# Swapping antibody side chains against an Ada metal-binding domain

An asparagine on a short helix stood out at this site, with the antibody's third heavy-chain loop gathered around it. The target was an Ada DNA repair metal-binding domain-containing protein from the bacterial candidate phyla, possibly just one domain of it, and the binder was an antibody Fv. All structures and binding effects here were computed, so none should be taken as a laboratory result.

Target sequence: MAINVNSRFGFRFLGDLKNKIYHDLYNEKHDCRVNQIITSGNGVRFEPDNEQQAEKEGFSKCSNCLK

Starting Fv: VH: EVQLVESGGGLVQPGGSLRLSCAASGFSVRTYAVHWVRQAPGKGLEWVAYIHPNLRATYYADSVKGRFTISADTSKNTAYLQMNSLRAEDTAVYYCARDSVDEETDTLYFAYWGQGTLVTVSS VL: DIQMTQSPSSLSASVGDRVTITCRASQSISDYLAWYQQKPGKAPKLLIYSASTLQSGVPSRFSGSRSGTDFTLTISSLQPEDFATYYCQQLFNSGPYTFGQGTKVEIK

Backbone model:
């Protein structure tokens, strides 16, 4: 039995400063374009690592990986 | 202009430790992931670990998890691989590489590699 | 983990031959595949990324293609400098970023 979720980065929610969208890396989709977010320097983490904090900081849900 | 130079390889006994360095120039290790890839003599390439310092994110291959630690010192623009509890099967040339991304497809690839440093684990 | 099954493990060919090397992924990886060339004592050199996109400075005799989970590297007319070992690597979102076992291309 897996401990249900891992991401390749060791945290769950990734913010995209450019588009002001956040992503759930436990449900990462190809169309989220996570690699570009990371490599462009637009990626941010949240503390605490949850949706409430991401939305408090002005990020909106990605329609691909979050419902 | 992008260059990566590995150092710190050598001969070490089983159970020993060794720290490899990957000195970077032409880019900042703060903003780009640095990967380690190893190649045992006469064998293929094996991906080992990466670090993305800006996100404080690391990831390890199962074969080294718990024994190896990747880190970075952004003031020296250098990544490190601390290798503990070394085994004979860790004998390899260790390369560091910087990832790149294709903006159109969002695919990763490794266009920039160091020349490697040899680690030999032997009694 | 995603396994990359690369074939053949070695082949012998003559200058001018068409050479085909394949990798099969154990699951869908979309186009998240790169091909590398490695000569003895040297680091790998990128040839193809995104399954089929030729890296800048790589001769046009190299090409890559995908059919489902099967990926092919083709050298249309083998040159003396192409005798080397070739590796595929998958870089799909959920690492680790595994390599195929390699294909050694030798002079006949």
């Amino acid at each position: 039995m897996a401990i249900n979720v891992n991401s390749r980065f060791g945290f769950r929610f990734l913010g995209d400063l450019k588009n002001k969208i956040y992503h759930d890396l436990y449900n990462e989709k190809h169309d989220c374009r996570v690699n570009q977010i990371i490599t462009s320097g637009n990626g941010v983490r949240f503390e605490p690592d949850n949706e409430q904090q991401a939305e408090k900081e002005g990020f909106s849900k990605c329609s691909n990986c979050l419902k | 202009e992008v260059q990566l130079v590995e150092s710190g390889g050598g001969l070490v006994q089983p159970g020993g430790s060794l720290r490899l360095s990957c000195a970077a120039s032409g880019f900042s290790v703060r903003t780009y992931a640095v990967h380690w890839v190893r190649q045992a003599p006469g064998k293929g390439l094996e991906w080992v670990a990466y670090i993305h310092p800006n996100l404080r994110a690391t990831y390890y291959a199962d074969s080294v998890k718990g024994r190896f630690t990747i880190s970075a010192d952004t003031s020296k623009n250098t990544a490190y691989l601390q290798m503990n509890s070394l085994r004979a099967e860790d004998t390899a040339v260790y390369y560091c590489a910087r990832d790149s991304v294709d903006e159109e497809t969002d695919t990763l690839y490794f266009a920039y590699w160091g020349q490697g440093t040899l680690v030999t684990v032997s009694s | 983990d995603i396994q990359m099954t690369q074939s053949p493990s070695s082949l012998s060919a003559s200058v001018g031959d068409r050479v085909t090397i394949t990798c099969r992924a154990s699951q869908s990886i979309s186009d998240y595949l790169a091909w590398y060339q490695q000569k003895p004592g040297k680091a790998p050199k990128l040839l193809i990324y995104s399954a089929s996109t030729l890296q800048s400075g790589v001769p046009s005799r190299f090409s890559g293609s995908r059919s489902g989970t099967d990926f092919t590297l083709t050298i249309s007319s083998l040159q003396p400098e192409d005798f080397a070992t070739y590796y595929c690597q998958q870089l799909f979102n959920s690492g680790p970023y595994t390599f195929g076992q390699g294909t050694k291309v030798e002079i006949k």

H: and L: mark the binder's heavy and light chains, and residues without a prefix belong to the target. Numbering runs sequentially along each chain.

That asparagine was N35. At the start, CDR-H3 met the stretch from R33 to T39, CDR-H2 lay against F9, F11, I38 and G43 to R45, and the light chain reached R8 and H30. Each trial was built on the baseline, meaning the best design up to that point.

## Trial 1: H:D102Y, H:T105I and H:L108T

With H:D102Y, H:T105I and H:L108T, recognition of the target was predicted to deteriorate sharply. In CDR-H3, H:D102 had grazed Q36, H:T105 had grazed H30 and R33, and H:L108 had rested against N35. The variant could not be placed reliably, so no single swap could be blamed, and all were dropped.

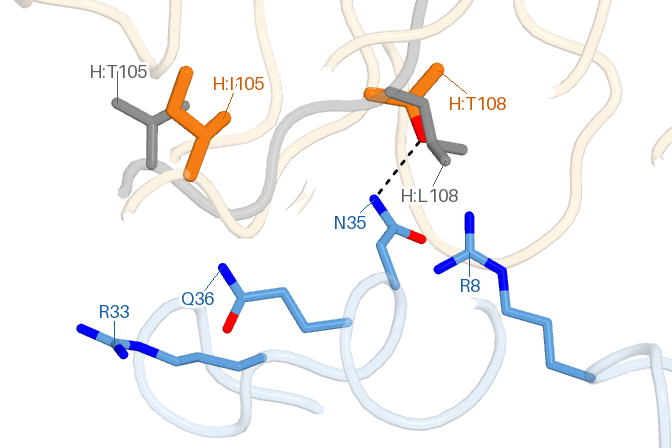
H:T105I and H:L108T near R8, R33, N35 and Q36, with old side chains gray, new ones orange and target residues blue. Here and below, any dashes link polar atoms that lie close in one sampled model; the description keeps to bonds found in a majority of the models.

## Trial 2: H:E103S

Taken alone, H:E103S was expected to bind less tightly than the baseline, and it was set aside. H:E103 had hydrogen-bonded to R33 and Q36 through its backbone, while the serine variant had no dependable pose. Serine has the same backbone, so the contacts did not explain the loss. Perhaps glutamate's charge or its influence on loop shape mattered.

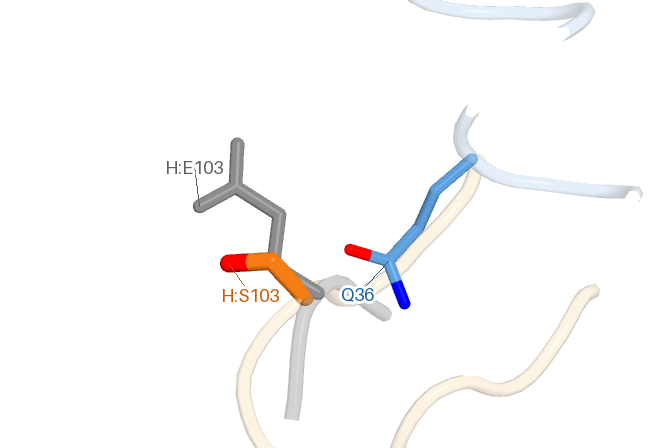
H:E103S beside Q36, laid onto the earlier design's pose.

## Trial 3: H:T58K, H:L108I and L:Y32W

As a result of H:T58K, H:L108I and L:Y32W, predicted affinity was neither gained nor lost, so the baseline stood. H:58 made no lasting contact either way, and H:I108 touched N35 as leucine had. In CDR-L1, L:W32 still lay against H30 but lacked tyrosine's hydrogen bond. Contacts from H:L55 to V44 and from L:N93 to R8 also went, apparently at little net cost.

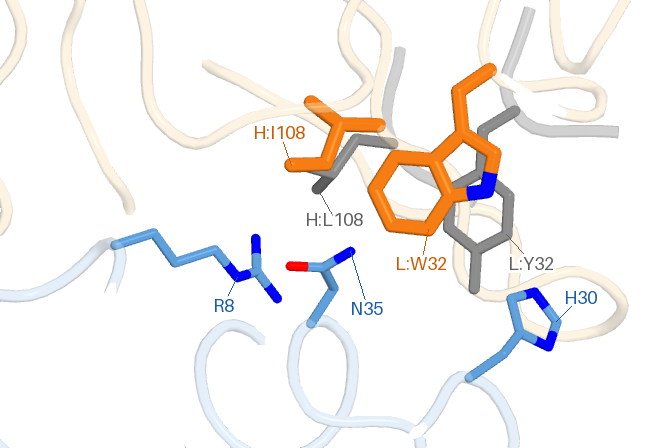
L:Y32W and H:L108I with R8, H30 and N35.

## Trial 4: L:S94F

The L:S94F mutant showed enhanced binding in the model and became the baseline. This CDR-L3 serine had only brushed R8, and the phenylalanine only brushed E28. A larger ring might have covered the edge of the site or steadied the loop, but such faint contacts did not account for the gain.

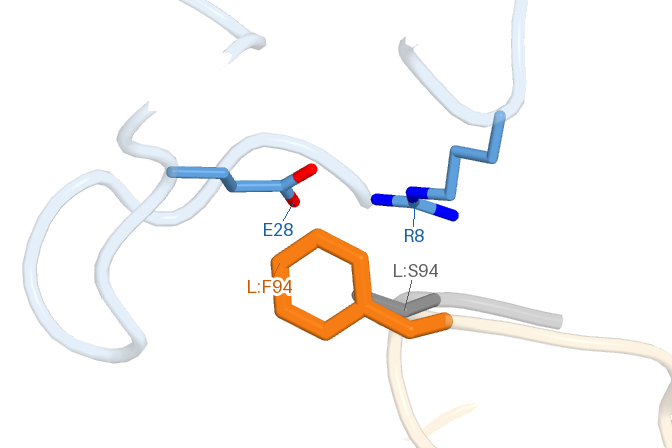
L:S94F with R8 and E28.

## Trial 5: H:H52N and L:Y97V

Under H:H52N and L:Y97V, the computed interaction was strongly disfavoured, and neither swap was kept. H:H52 in CDR-H2 had leaned on I38, and L:Y97 in CDR-L3 had just reached R8. No trustworthy complex emerged afterwards. Both swaps traded a ring for something smaller, so either could have removed support.

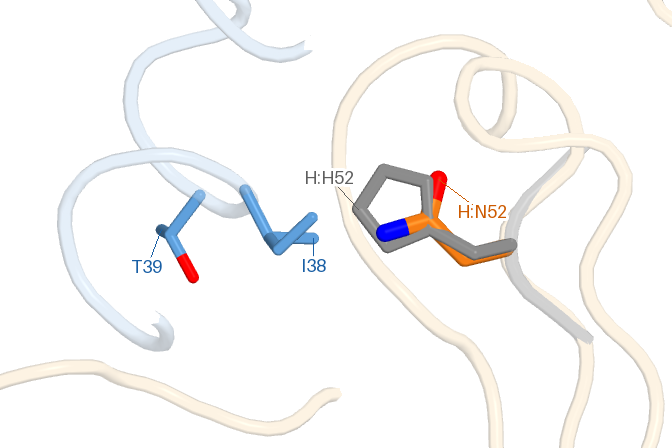
H:H52N near I38 and T39, laid onto the earlier design's pose.

## Trial 6: H:A57Y, H:L108I and L:G95L

For H:A57Y, H:L108I and L:G95L, predicted affinity was badly compromised, and the baseline stayed. H:A57 had sat against F9 and H:L108 against N35, while L:G95 had no regular partner. The variant's position was uncertain. Isoleucine at H:108 had been tolerated in trial 3, but in different company, so the cause remained open.

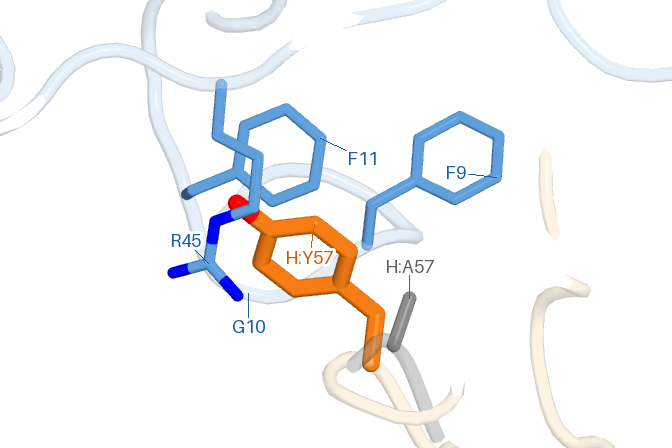
H:A57Y near F9, G10, F11 and R45, laid onto the earlier design's pose.

## Trial 7: L:Y32D and L:G95L

With L:Y32D and L:G95L, recognition was predicted to improve, and both swaps joined L:F94 in the baseline. L:D32 gave up tyrosine's hydrogen bond and close fit to H30, keeping only a glancing touch. L:L95 now lay against R8, plausibly using the greasy part of the arginine side chain. Neither swap was isolated, but the bond to H30 looked dispensable.

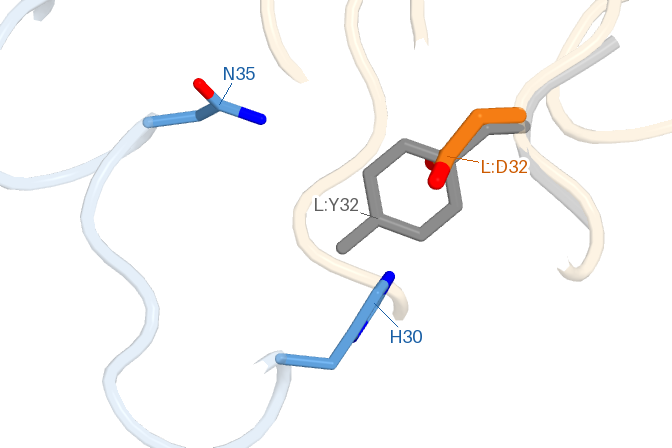
L:Y32D with H30 and N35.

## Trial 8: H:R56T

On its own, H:R56T was expected to bind far less tightly and was discarded. H:R56 in CDR-H2 had lain against R45 and bonded to it through the backbone, despite their like charges. With threonine, the model found no convincing arrangement. Arginines can stack, so the lost contact, or a branched residue's effect on the loop, may have outweighed any relief from repulsion.

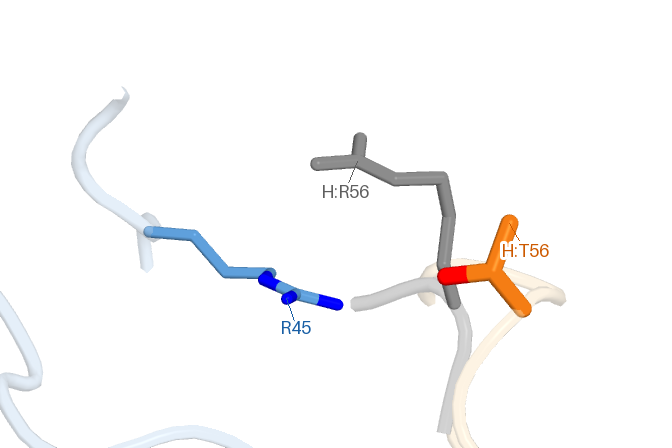
H:R56T beside R45, laid onto the earlier design's pose.

## Trial 9: H:L108Y

H:L108Y resulted in a loss of predicted affinity, so leucine stayed. Both side chains rested against N35, leaving no change of partner to explain the drop. Since isoleucine had been tolerated in trial 3, the spot may suit a medium aliphatic group better than a long ring.

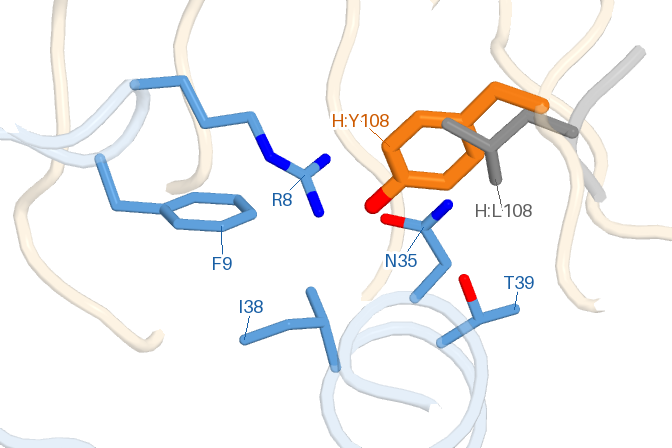
H:L108Y among R8, F9, N35, I38 and T39.

## Trial 10: H:L55V

In the H:L55V mutant, modelled binding was greatly diminished, and the swap was rejected. H:L55 had nestled among F11, I38, G43 and V44, with its backbone bonded to R45. The valine variant could not be positioned with confidence. Valine is also hydrophobic, but it is shorter and branches closer to the backbone, so it probably filled this patch poorly.

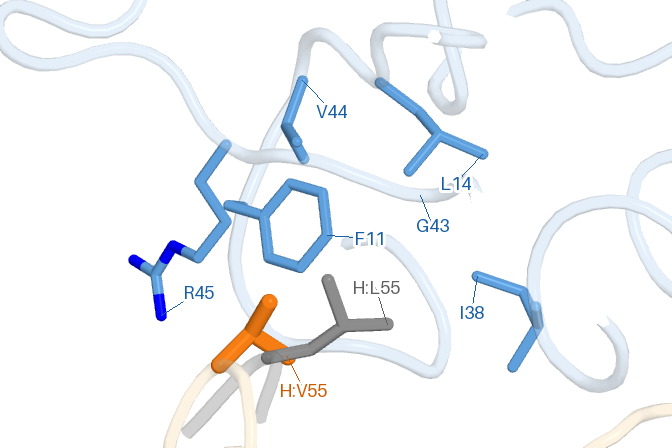
H:L55V among F11, L14, I38, G43, V44 and R45, laid onto the earlier design's pose.

## Trial 11: H:L55R, H:E103Y and L:N93W

Under H:L55R, H:E103Y and L:N93W, interaction was predicted to be heavily disfavoured, and none was retained. H:L55 had occupied its hydrophobic patch, H:E103 had engaged R33 and Q36, and L:N93 had touched R8 and E28. No reliable pose remained. Burying a charge at H:55 seemed a likely problem, though the other swaps could have contributed.

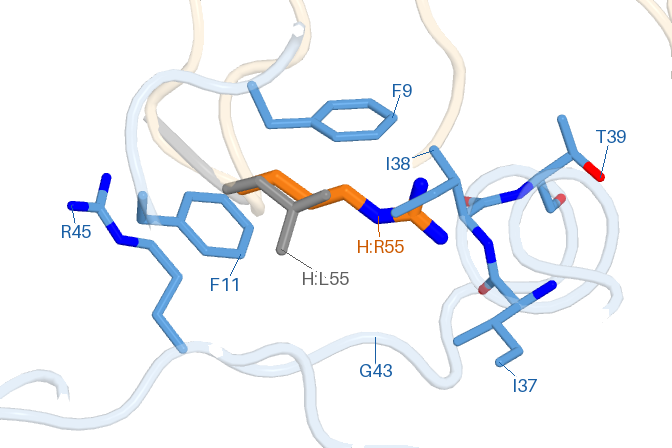
H:L55R near F9, F11, I38, G43 and R45, laid onto the earlier design's pose.

## Trial 12: H:A57Y and H:D99A

For H:A57Y with H:D99A, computed affinity was severely compromised, leaving the baseline unchanged. H:A57 had contacted F9, while H:D99 only skimmed T39, and the variant's placement was unresolved. The aspartate might have helped shape CDR-H3, but this pair could not separate that from an effect of the tyrosine.

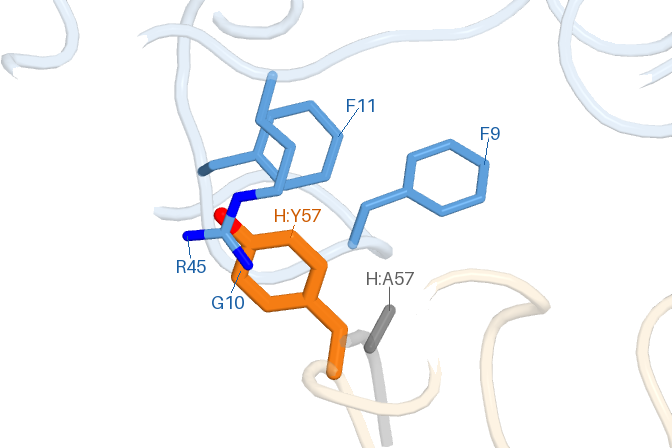
H:A57Y beside F9, G10, F11 and R45, laid onto the earlier design's pose.

## Trial 13: H:N54Q, H:A57Y and L:N93L

With H:N54Q, H:A57Y and L:N93L, recognition was predicted to improve greatly, and all three entered the baseline. H:N54 had hardly reached G43, whereas the longer H:Q54 hydrogen-bonded to the backbone of G41 and G43. H:Y57 covered G10 as well as F9, and L:L93 kept R8 but left E28.

Contacts around R8 were reshuffled: L:F94 settled against it, L:L95 let go, and hydrogen bonds from H:Y50 and L:Y97 disappeared. No swap could claim the gain alone. Still, H:A57Y had featured in two large predicted losses, so its effect evidently depended on context, or its earlier companions were responsible.

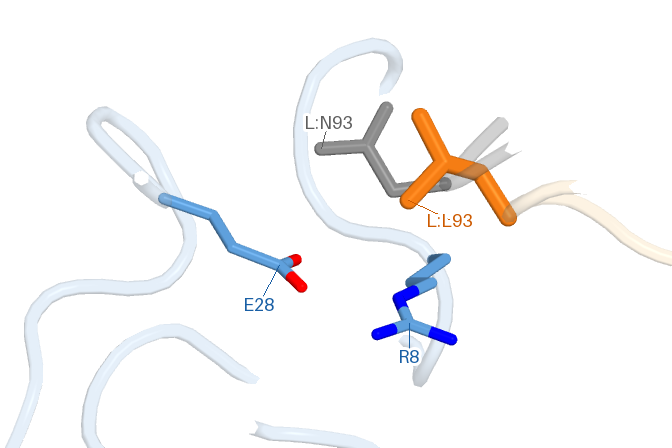
L:N93L with R8 and E28.

## Trial 14: H:D106L

By itself, H:D106L was expected to bind much less tightly and was not adopted. H:D106 had fitted against R33, N35 and Q36. Its side chain bonded to the backbone of V34, N35 and Q36 and to Q36's side chain, and its own backbone bonded to N35. The leucine variant had no credible pose. The aspartate probably capped the exposed backbone NH groups at the start of the helix, which leucine cannot do.

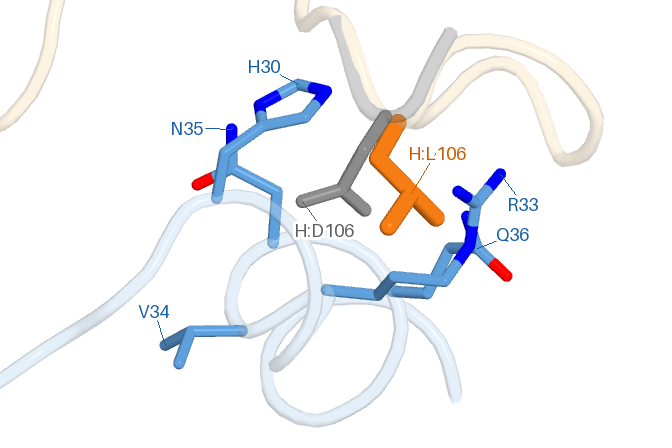
H:D106L near H30 and R33 to Q36, laid onto the earlier design's pose.

## Trial 15: H:D106L and L:F92G

As a result of H:D106L and L:F92G, much predicted affinity was lost, and both were dropped. The aspartate's bonds to the helix were again at stake, whereas L:F92 had no steady target partner. The complex could not be modelled confidently. H:D106L alone had done similar damage, so little was learned about L:92.

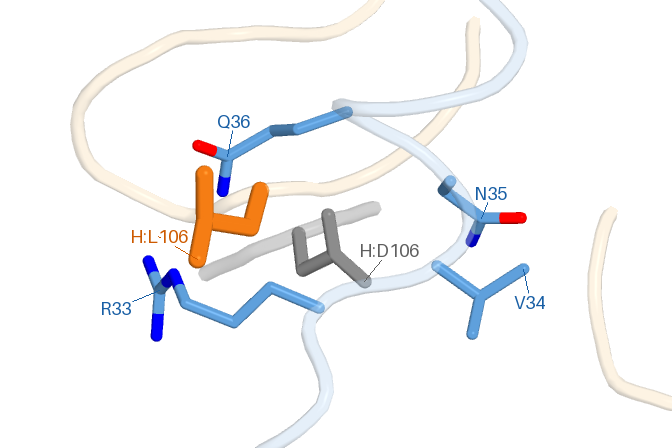
H:D106L near R33, V34, N35 and Q36, laid onto the earlier design's pose.

## Trial 16: H:T31K

In the H:T31K mutant, modelled binding was preserved, and the baseline kept threonine. Both side chains at this CDR-H1 position touched G41, and H:R56 regained contact with R45. The position probably lay on the rim, where lysine's charge could stay in solvent.

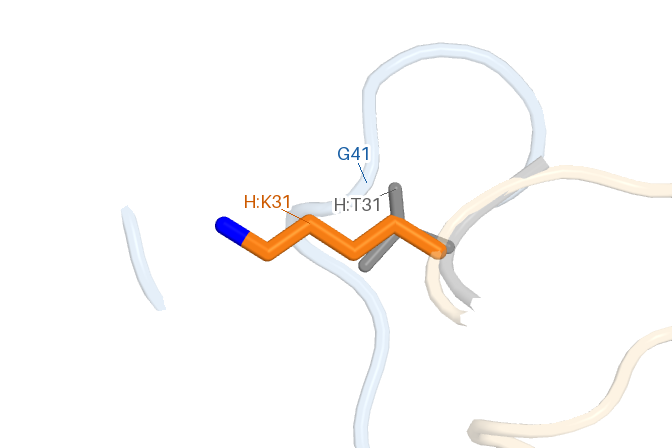
H:T31K beside G41.

## Trial 17: H:T31K and H:D106L

Under H:T31K and H:D106L, the computed interaction was strongly disfavoured, and the pair was discarded. H:T31 had touched G41 and H:D106 had gripped the helix, but the variant found no secure placement. Since the lysine was neutral alone, removing the aspartate was the likely cause.

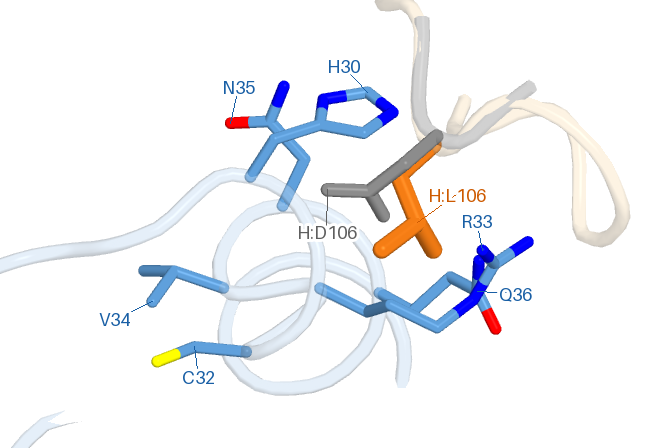
H:D106L near H30 and C32 to Q36, laid onto the earlier design's pose.

## Trial 18: H:Y32F and L:F94W

For H:Y32F and L:F94W, predicted affinity was essentially unaltered, so neither was carried forward. H:F32 in CDR-H1 kept T39 but lost S40, while L:W94 added S7 to phenylalanine's contacts with N6 and R8. The changes may have offset each other, or both may have been minor.

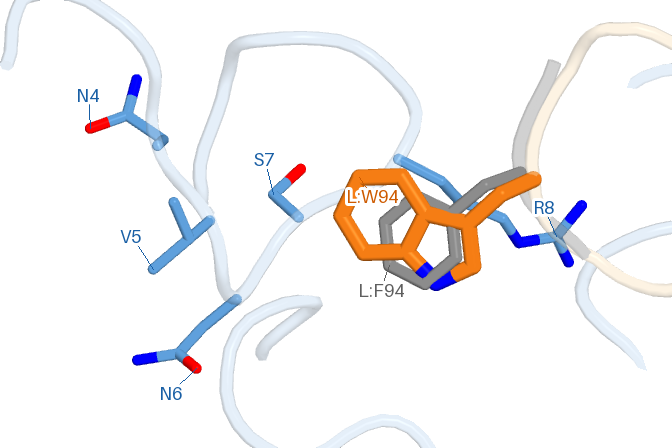
L:F94W with N4, V5, N6, S7 and R8.

## The final design and what the target favoured

The best design came from trial 13 and carried H:N54Q, H:A57Y, L:Y32D, L:N93L, L:S94F and L:G95L. It was predicted to bind far better than the starting Fv, with a confidently modelled interface.

Final Fv: VH: EVQLVESGGGLVQPGGSLRLSCAASGFSVRTYAVHWVRQAPGKGLEWVAYIHPQLRYTYYADSVKGRFTISADTSKNTAYLQMNSLRAEDTAVYYCARDSVDEETDTLYFAYWGQGTLVTVSS VL: DIQMTQSPSSLSASVGDRVTITCRASQSISDDLAWYQQKPGKAPKLLIYSASTLQSGVPSRFSGSRSGTDFTLTISSLQPEDFATYYCQQLFLFLPYTFGQGTKVEIK

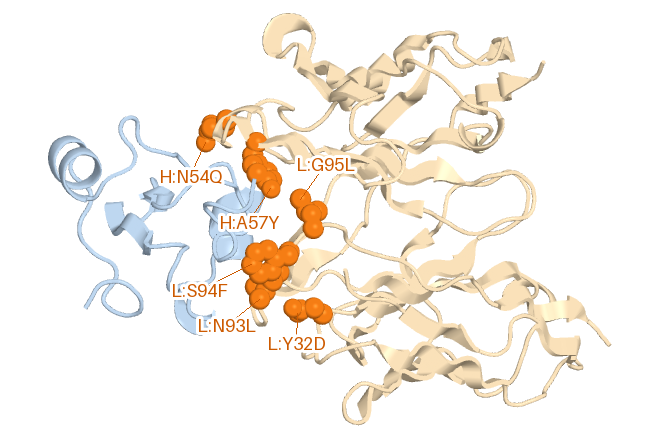
The whole final complex, with the target pale blue, the binder pale orange and side chains that differ from the start shown as orange spheres.

The predictions favoured a polar anchor and a hydrophobic one: aspartate at H:106 to bond with the backbone from V34 to Q36, and leucine at H:55 to fill the patch formed by F11, I38, G43 and V44. Around these, they favoured keeping glutamate at H:103, arginine at H:56 and a medium aliphatic side chain at H:108 against N35.

The best combination added glutamine at H:54 to reach the G41 and G43 backbone, tyrosine at H:57 over F9 and G10, and leucine at L:93 against R8, though their separate contributions stayed unknown. An aromatic ring at L:94 was favoured in its own right, while H:31 had some latitude and the hydrogen bond to H30 appeared optional.

The swaps the predictions argued against most clearly were a hydrophobic replacement at H:106, a shorter side chain at H:55, H:56 or H:103, and a bulky ring at H:108.